# Side-chain requirements for a minibinder against a YbhB/YbcL family protein

A surface built mostly of loops poses a mixed chemical problem: exposed backbone groups and charges lie beside proline and aromatic rings, and a binder must cover the nonpolar patches without stranding their polar neighbours. The target here, a bacterial YbhB/YbcL family Raf kinase inhibitor-like protein, presents such a site to an 84-residue helical minibinder. All structures and binding outcomes below are computed, not measured.

Target sequence: MDFTLSSTSLTPGQSVPKHFIFNGFGCQGDNISPALSWEGAPVETKSFAVTVFDPDAPTDHGWWHWAVVNIPSHVNSLEEGASNNRTLPKEAIEVITDFNKTGYGGPCPPKGDKPHRYIFTVHALRKELDVRPNTNGVSIEKKIEANSLARASFTVQYGR

Starting binder: NEEELMREFKEEISYIKERDPELAERVVELFEKIKKRLGIEYAFVYTSSIYRILMENNDDFEKAKKQFKKLQRYLKEQEERKRQ

Folding the sequences together gives this model.
């Protein structure tokens, strides 16, 4: 079985609905984290990480919109609003994003840009990660890559 | 809020100015252009990437200047798209 990621909130290749758009920087979305479901992870998986990344932001590294690590290996979904309603698994840890705080921050590309890509990825990891209070998206991505068994992703777009 | 972002920006600019005053002046000009076009949040987060490069790369000013030029090109392309 292939490792796959899907969402009832988002349609791969399509625009991001307003419900999941950021509520700042001039955007008027609801900033709700989308529902995510995955299946087919390697049997040796010890934990999952979920990331949301915009590669099109004109910074030195893009823009980390969400990063969650240490999701237990028996968990295969996150409900819509998991970040907002604190319904993430107890073991899971949200990492500081490029918004300089933990938690999901939705798309908000500058008006007039071409639509930005937002890559949603679930990572099957061979171990739980050590996360410090100051860990951010750049540093956690390196730890995820070093421990990745497999990953599954889809991309959505948003422009305004 | 705007007061907090301006305070943080001034601190970052002060660091750059002590080491490369010409770059600092150009970053301030770029910040004001981005702020006028896109708002203070984007002005801060995009120009802060120049400061972050210095912090993470032992004051590698050649790398910081490359990011500055990348932001200049971005803003120019943004302005050209709006005219179309």
């Amino acid at each position: 079985m292939d490792f796959t990621l899907s969402s009832t909130s988002l349609t791969p290749g399509q625009s991001v609905p307003k419900h999941f758009i950021f509520n700042g920087f001039g955007c008027q979305g609801d900033n709700i984290s989308p529902a995510l479901s995955w299946e087919g992870a390697p049997v040796e998986t010890k934990s999952f990480a979920v990331t949301v990344f915009d590669p099109d932001a004109p910074t030195d590294h893009g823009w980390w919109h969400w990063a969650v690590v240490n999701i237990p290996s028996h968990v295969n979904s996150l409900e819509e609003g998991a970040s907002n309603n604190r319904t993430l698994p107890k073991e899971a840890i949200e990492v500081i994003t490029d918004f300089n705080k933990t938690g999901y921050g939705g798309p908000c590309p500058p008006k007039g840009d071409k639509p930005h890509r937002y890559i949603f990825t679930v990572h099957a990891l061979r171990k739980e990660l050590d996360v410090r209070p100051n860990t951010n998206g750049v540093s956690i991505e390196k730890k995820i890559e070093a421990n990745s068994l497999a990953r599954a992703s889809f991309t959505v777009q948003y422009g305004r | 809020n705007e007061e907090e972002l301006m305070r943080e920006f001034k601190e970052e600019i002060s660091y750059i100015k002590e080491r490369d005053p010409e770059l600092a002046e150009r970053v301030v000009e770029l910040f004001e252009k981005i702020k006028k076009r896109l708002g203070i949040e984007y002005a801060f987060v995009y120009t802060s990437s120049i400061y972050r490069i210095l912090m993470e790369n032992n004051d590698d000013f050649e790398k910081a200047k490359k990011q500055f030029k990348k932001l200049q090109r971005y803003l120019k392309e943004q302005e050209e798209r709006k005219r179309q």

The binder meets the target through helices 3 and 4 and the loop before helix 3. Each trial mutates the parent sequence, meaning the best design so far. Residues belong to the binder unless marked as the target's.

## 1. E41K+I53K+Q78P

E41 rests on target F25 and I53 on target D60, while Q78 hydrogen-bonds to target D113 and the K111 backbone. The variant is predicted to bind far less tightly than the parent sequence. No reliable pose emerges. Proline may disturb helix 4 and cannot donate hydrogen bonds, although the lysines could also contribute.

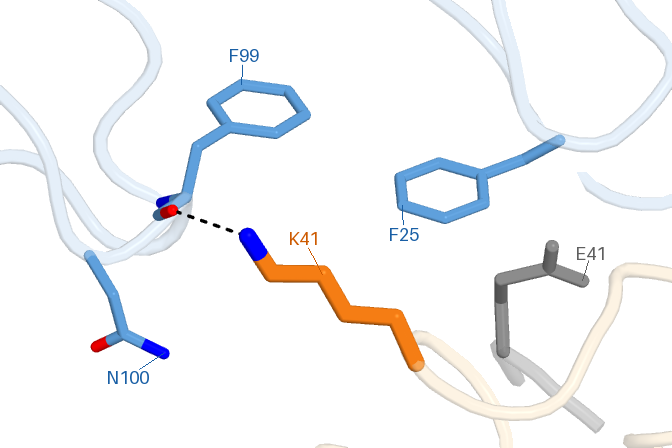
E41K beside target F25, F99 and N100, with the old side chain gray, the new one orange and target residues blue. Each close-up shows one of several predicted models, with close polar atoms joined by dashes; the description keeps to bonds found in a majority of the models.

## 2. I53Y+L71F+Y74F

I53 touches target D60, L71 and Y74 lie against target P58, and Y74 hydrogen-bonds to target D113. Following these mutations, the modelled complex is much less stable. Its geometry is uncertain, but crowding by the added rings and loss of the tyrosine hydroxyl are plausible causes.

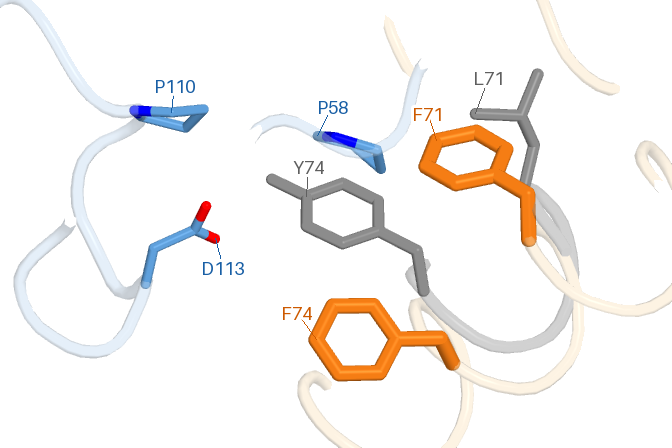
Y74F and L71F, overlaid on the parent pose, near target P58, P110 and D113.

## 3. V45W+Q67S+K70Y

V45 sits against target F25 and W63; Q67 and K70 hydrogen-bond to the backbone of target P58 and T59, respectively. In summary, the prediction is a large setback. W45 additionally reaches target F99 and N100, but both backbone bonds disappear, as does the salt bridge from R52 to target D60. Extra aromatic contact apparently fails to compensate.

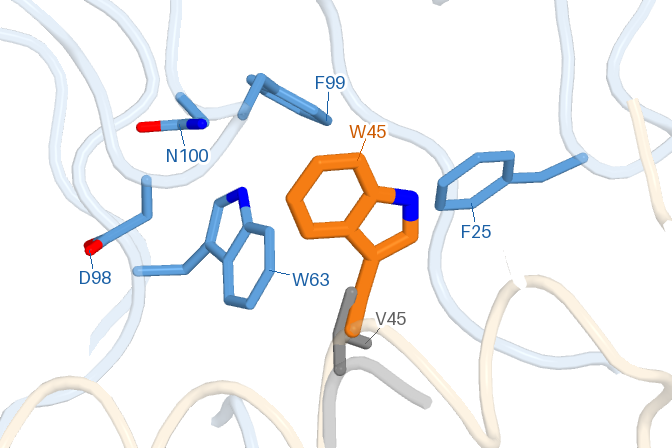
V45W among target F25, W63, F99 and N100.

## 4. R52V+Y74L+R81K

R52 forms a salt bridge with target D60, while Y74 hydrogen-bonds to target D113 and R81 pairs with its charge. This variant is expected to bind much more weakly than the parent sequence. It cannot be placed with confidence. Weakened polar pairing with both aspartates is a possible explanation.

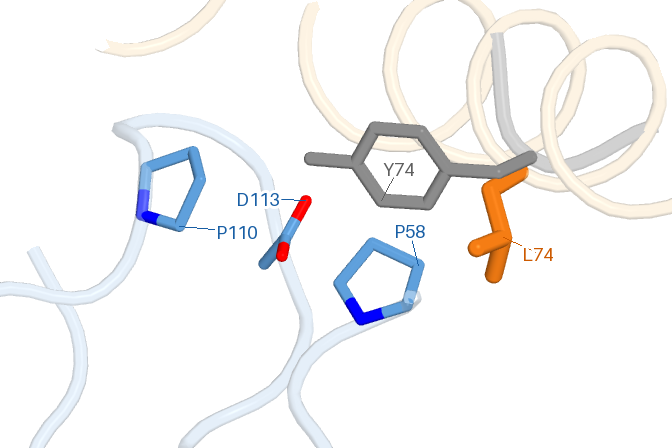
Y74L, overlaid on the parent pose, near target P58, P110 and D113.

## 5. G39E+I53V+Q78H

G39, in the loop, has no steady contact; I53 touches target D60, and Q78 hydrogen-bonds to target D113 and the K111 backbone. With these mutations, the complex is predicted to be more stable. E39 lies against target F25 and G26 and forms a salt bridge with target R160, which loses its hydrogen bond to Y42. V53 and H78 preserve their predecessors' contacts. The new charge pair is the likeliest benefit, though it is not tested alone. All three mutations enter the parent sequence.

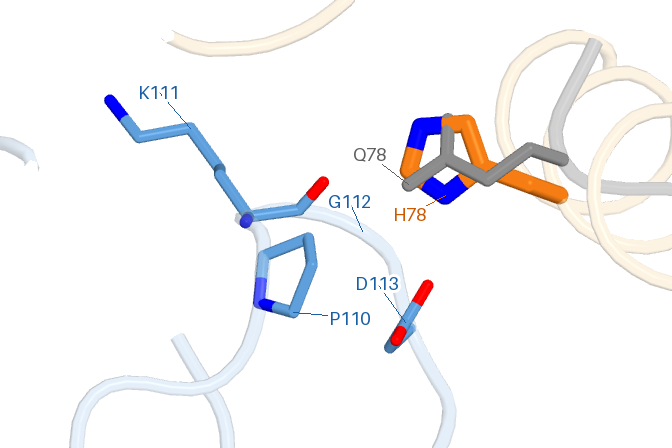
Q78H beside target K111, G112 and D113.

## 6. E41S+K70I+H78V

E41 touches target F25, K70 hydrogen-bonds to the target T59 backbone, and H78 bonds to target K111 and D113. The computed result is a major setback. S41 still touches target F25, but I70 keeps only its packing on target P58, and V78 loses steady contact. Aliphatic side chains cannot replace the hydrogen bonds, which probably contributes.

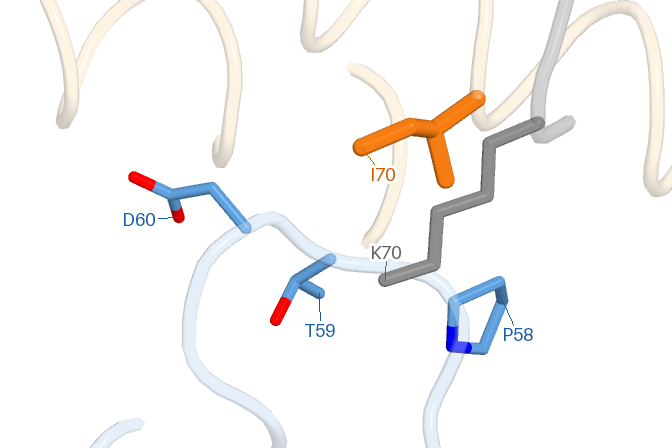
K70I beside target P58, T59 and D60.

## 7. Y42W+Y46H+Q67V

Y42 hydrogen-bonds to the target C108 backbone, Y46 spans target P58, T59 and P110, and Q67 bonds to the target P58 backbone. By prediction, the variant should bind far less tightly than the parent sequence. W42 keeps its bond and adds target P109, but H46 touches only target P58 and V67 loses its bond. The losses at 46 and 67 are the more evident suspects.

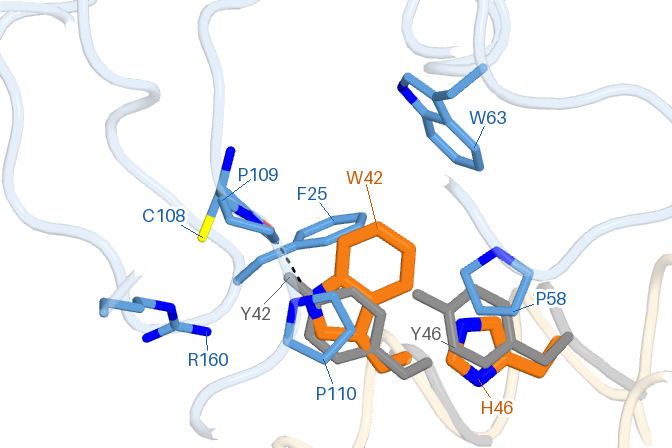
Y42W and Y46H near target F25, P58, C108, P109 and P110.

## 8. L38F+E39S+S49T

L38 rests on target P110, E39 pairs with target R160, and S49 touches target T59 and D60. After these mutations, the computed complex is much less stable. F38 keeps its contact, T49 retains only target T59, and S39 disengages. Loss of the salt bridge may matter, as may the loss of H78's bond to target D113.

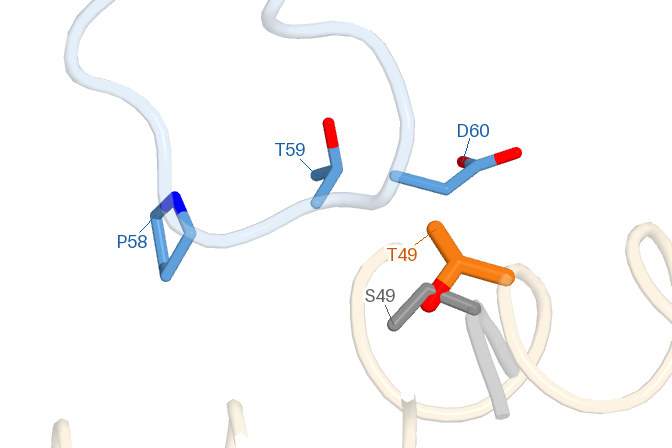
S49T beside target P58, T59 and D60.

## 9. L38M+S49I+R81M

L38 touches target P110, S49 lies against target T59 and D60, and R81 binds target D113 and the G112 backbone. The predicted outcome is a large setback. No dependable pose is found. Methionine cannot form a salt bridge, and isoleucine may crowd the space that serine occupies.

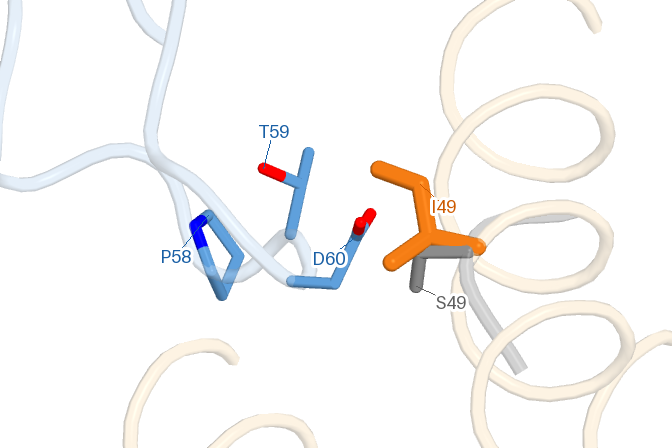
S49I, overlaid on the parent pose, near target P58, T59 and D60.

## 10. Y42L+K70I+Y74I

Y42, K70 and Y74 hydrogen-bond to the target's C108 backbone, T59 backbone and D113, respectively. The variant is predicted to bind much more weakly than the parent sequence. Its placement is unresolved. Each replacement removes a side-chain donor, suggesting that hydrophobic bulk alone does not hold these loops.

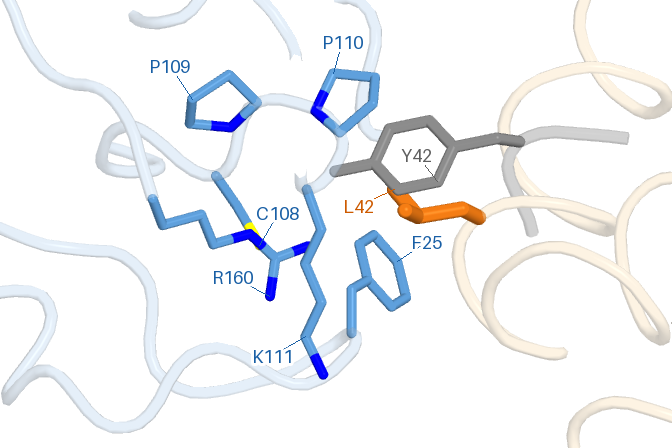
Y42L near target F25, C108, P109 and P110.

## 11. E41D+Y42H+N58G

E41 touches target F25; Y42 lies against target F25 and P110 and bonds to the target C108 backbone. The binder's loop residue N58 has no steady contact. Following these mutations, the modelled complex is more stable. H42 keeps its predecessor's contacts and adds packing on target C108 and P109, so the smaller ring may fit more closely. D41 still touches target F25, while E39 leaves target F25 and G26 but keeps its salt bridge. G58 makes no steady contact, though glycine could ease the turn. The contributions cannot be separated, and all three mutations join the parent sequence.

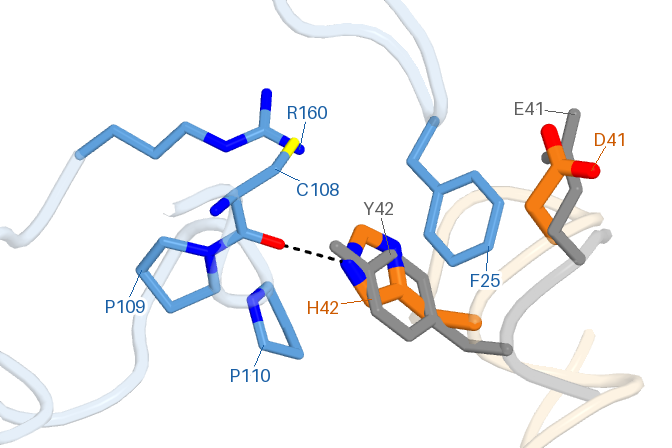
Y42H and E41D beside target F25, C108, P109 and P110.

## 12. E56W+K70R+Y74F

E56 sits near the like charge of target D60, K70 contacts target P58 and T59, and Y74 hydrogen-bonds to target D113. In sum, the calculation indicates a severe setback. W56 reaches target N136, and R70 keeps the bond to target T59 but leaves P58. F74 packs without its hydrogen bond, and E39 loses its salt bridge. These losses appear to outweigh any relief of repulsion.

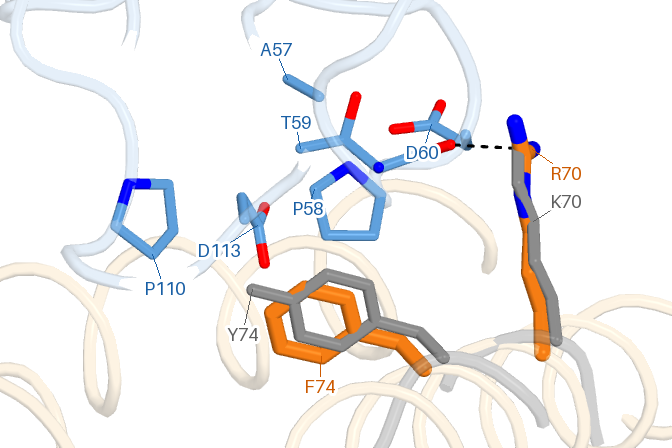
Y74F and K70R near target P58, T59 and D113.

## 13. V45R+V53I+R81K

V45 touches target F25 and W63, V53 touches target D60, and R81 binds target G112 and D113. Predicted binding is far weaker than for the parent sequence. I53 keeps its contact, R45 retains only target W63, and K81 merely rests on target K114. The E39 salt bridge and H78's bond to target D113 also vanish. Positive charge alone seems insufficient at 81, perhaps because arginine's broad head can engage backbone and carboxylate together.

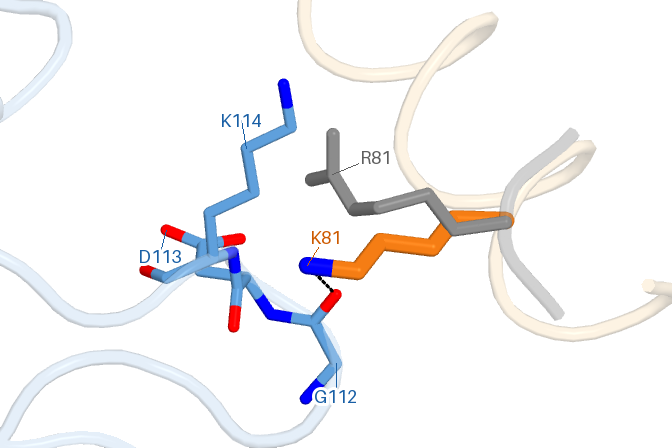
R81K beside target G112, D113 and K114.

## 14. E39H+V53D+R81K

E39 and R81 form salt bridges with target R160 and D113, respectively, and V53 touches target D60. With these mutations, the complex is expected to be much less stable. H39 only rests on target F25, K81 disengages, and D53 brings a negative charge close to target D60. Poorer charge matching is the likely cause.

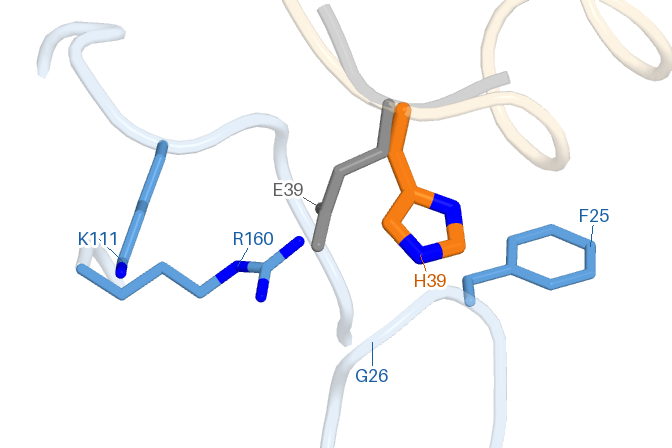
E39H near target F25, G26 and R160.

## 15. E39G+D41E+Q67F

E39 pairs with target R160, D41 touches target F25, and Q67 hydrogen-bonds to the backbone of target P58 and D60. The prediction amounts to a large setback. E41 keeps its contact, but G39 has none, and F67 lies on target T59 and D60 without hydrogen bonds. K70 also loses its backbone bond. The first two mutations restore starting residues, and their cost probably adds to that of the lost bonds.

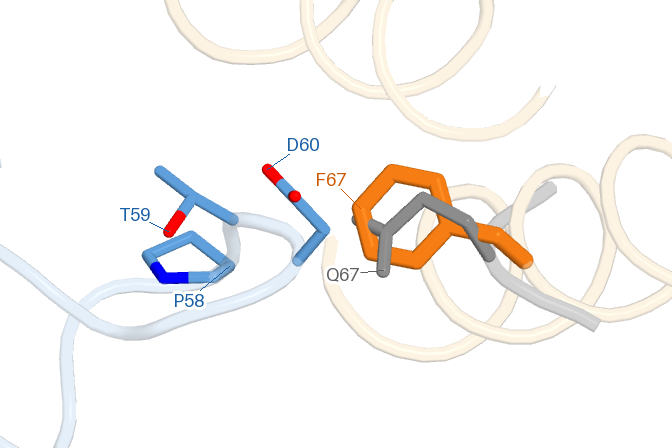
Q67F beside target P58, T59 and D60.

## 16. E39L+E56F+R81I

E39 and R81 pair with target R160 and D113, while E56 lies near target D60. The variant is expected to bind far less tightly than the parent sequence. No trustworthy pose results. Removing the salt bridges at both ends of the interface could explain this.

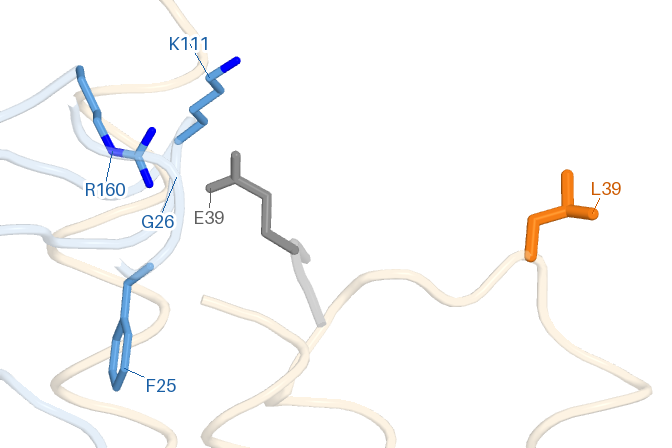
E39L, overlaid on the parent pose, near target F25, G26 and R160.

## 17. S49L+R52K+H78R

S49 touches target T59, R52 now has no steady contact, and H78 hydrogen-bonds to target D113 and the K111 backbone. Following these mutations, the computed complex is less stable. K52 pairs with target D98 and bonds to target N100, while R78 keeps the backbone bond and pairs with target D113. These gains do not explain the decline. L49 still touches target T59 but may displace its neighbours, since Y46 leaves target T59 and V53 leaves target D60.

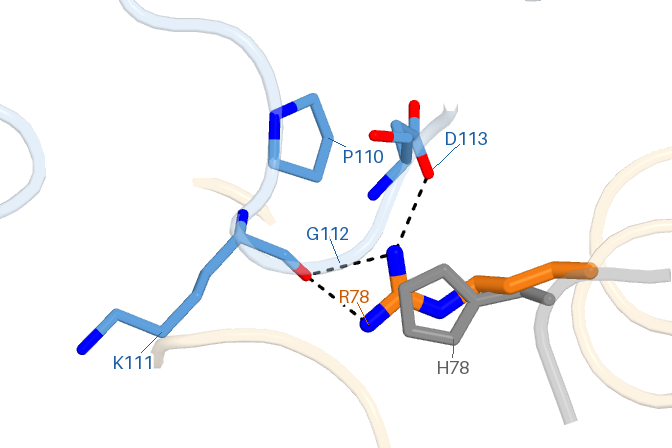
H78R beside target K111, G112 and D113.

## 18. E39D+V45Q+R81E

E39 pairs with target R160, V45 sits on target F25 and W63, and R81 pairs with target D113. Overall, a major setback is predicted. The pose is uncertain. Aspartate may be too short at 39, glutamine too polar for the aromatic patch, and glutamate at 81 repelled by target D113.

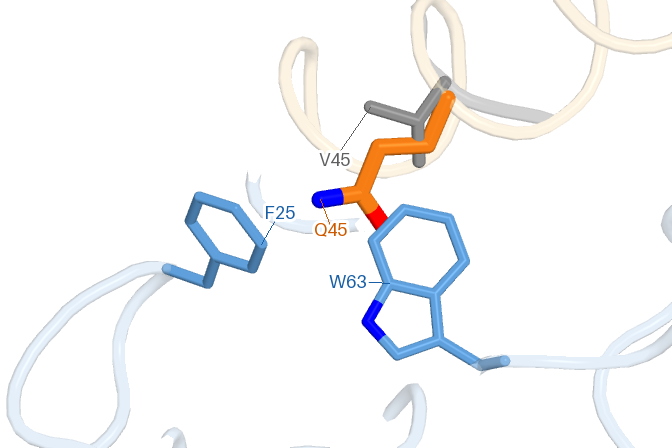
V45Q beside target F25 and W63.

## Final design and what the target favors

The best design comes from trial 11 and carries G39E+E41D+Y42H+I53V+N58G+Q78H. It is predicted to bind better than the starting binder, with a confidently modelled interface.

Final binder: NEEELMREFKEEISYIKERDPELAERVVELFEKIKKRLEIDHAFVYTSSIYRVLMENGDDFEKAKKQFKKLQRYLKEHEERKRQ

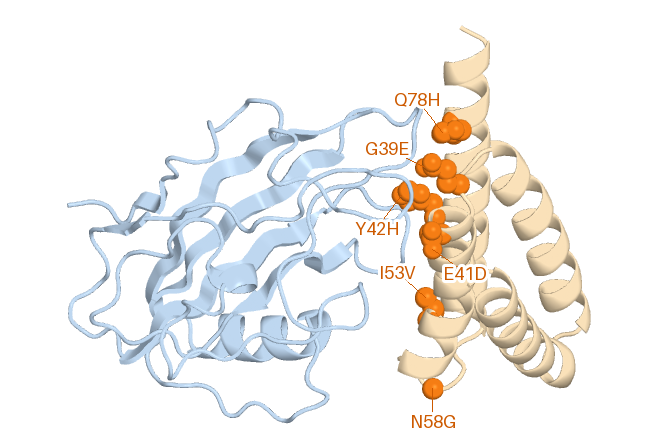
The final complex, with the target pale blue, the binder pale orange and side chains that differ from the start as orange spheres.

Because every mutation is tested alongside others, preferences at individual positions remain inferences. The predictions favor complementary charges at the ends of the interface: glutamate at 39 for target R160, and arginine at 81 for target D113. Between them, they favor hydrogen-bond donors facing the target's loops: histidine at 42 for the C108 backbone, glutamine at 67 and lysine at 70 for the P58–D60 backbone, tyrosine at 74 for D113, and histidine at 78 for K111 and D113.

The favored packing uses valine at 45 against target F25 and W63, small side chains at 49 and 53 beside target T59 and D60, and L38, Y46 and L71 on the target's prolines. The predictions argue against replacing donors with purely hydrophobic groups, enlarging 45 or 49, substituting even lysine for R81, placing proline in helix 4, or adding negative charge beside target D60 or D113.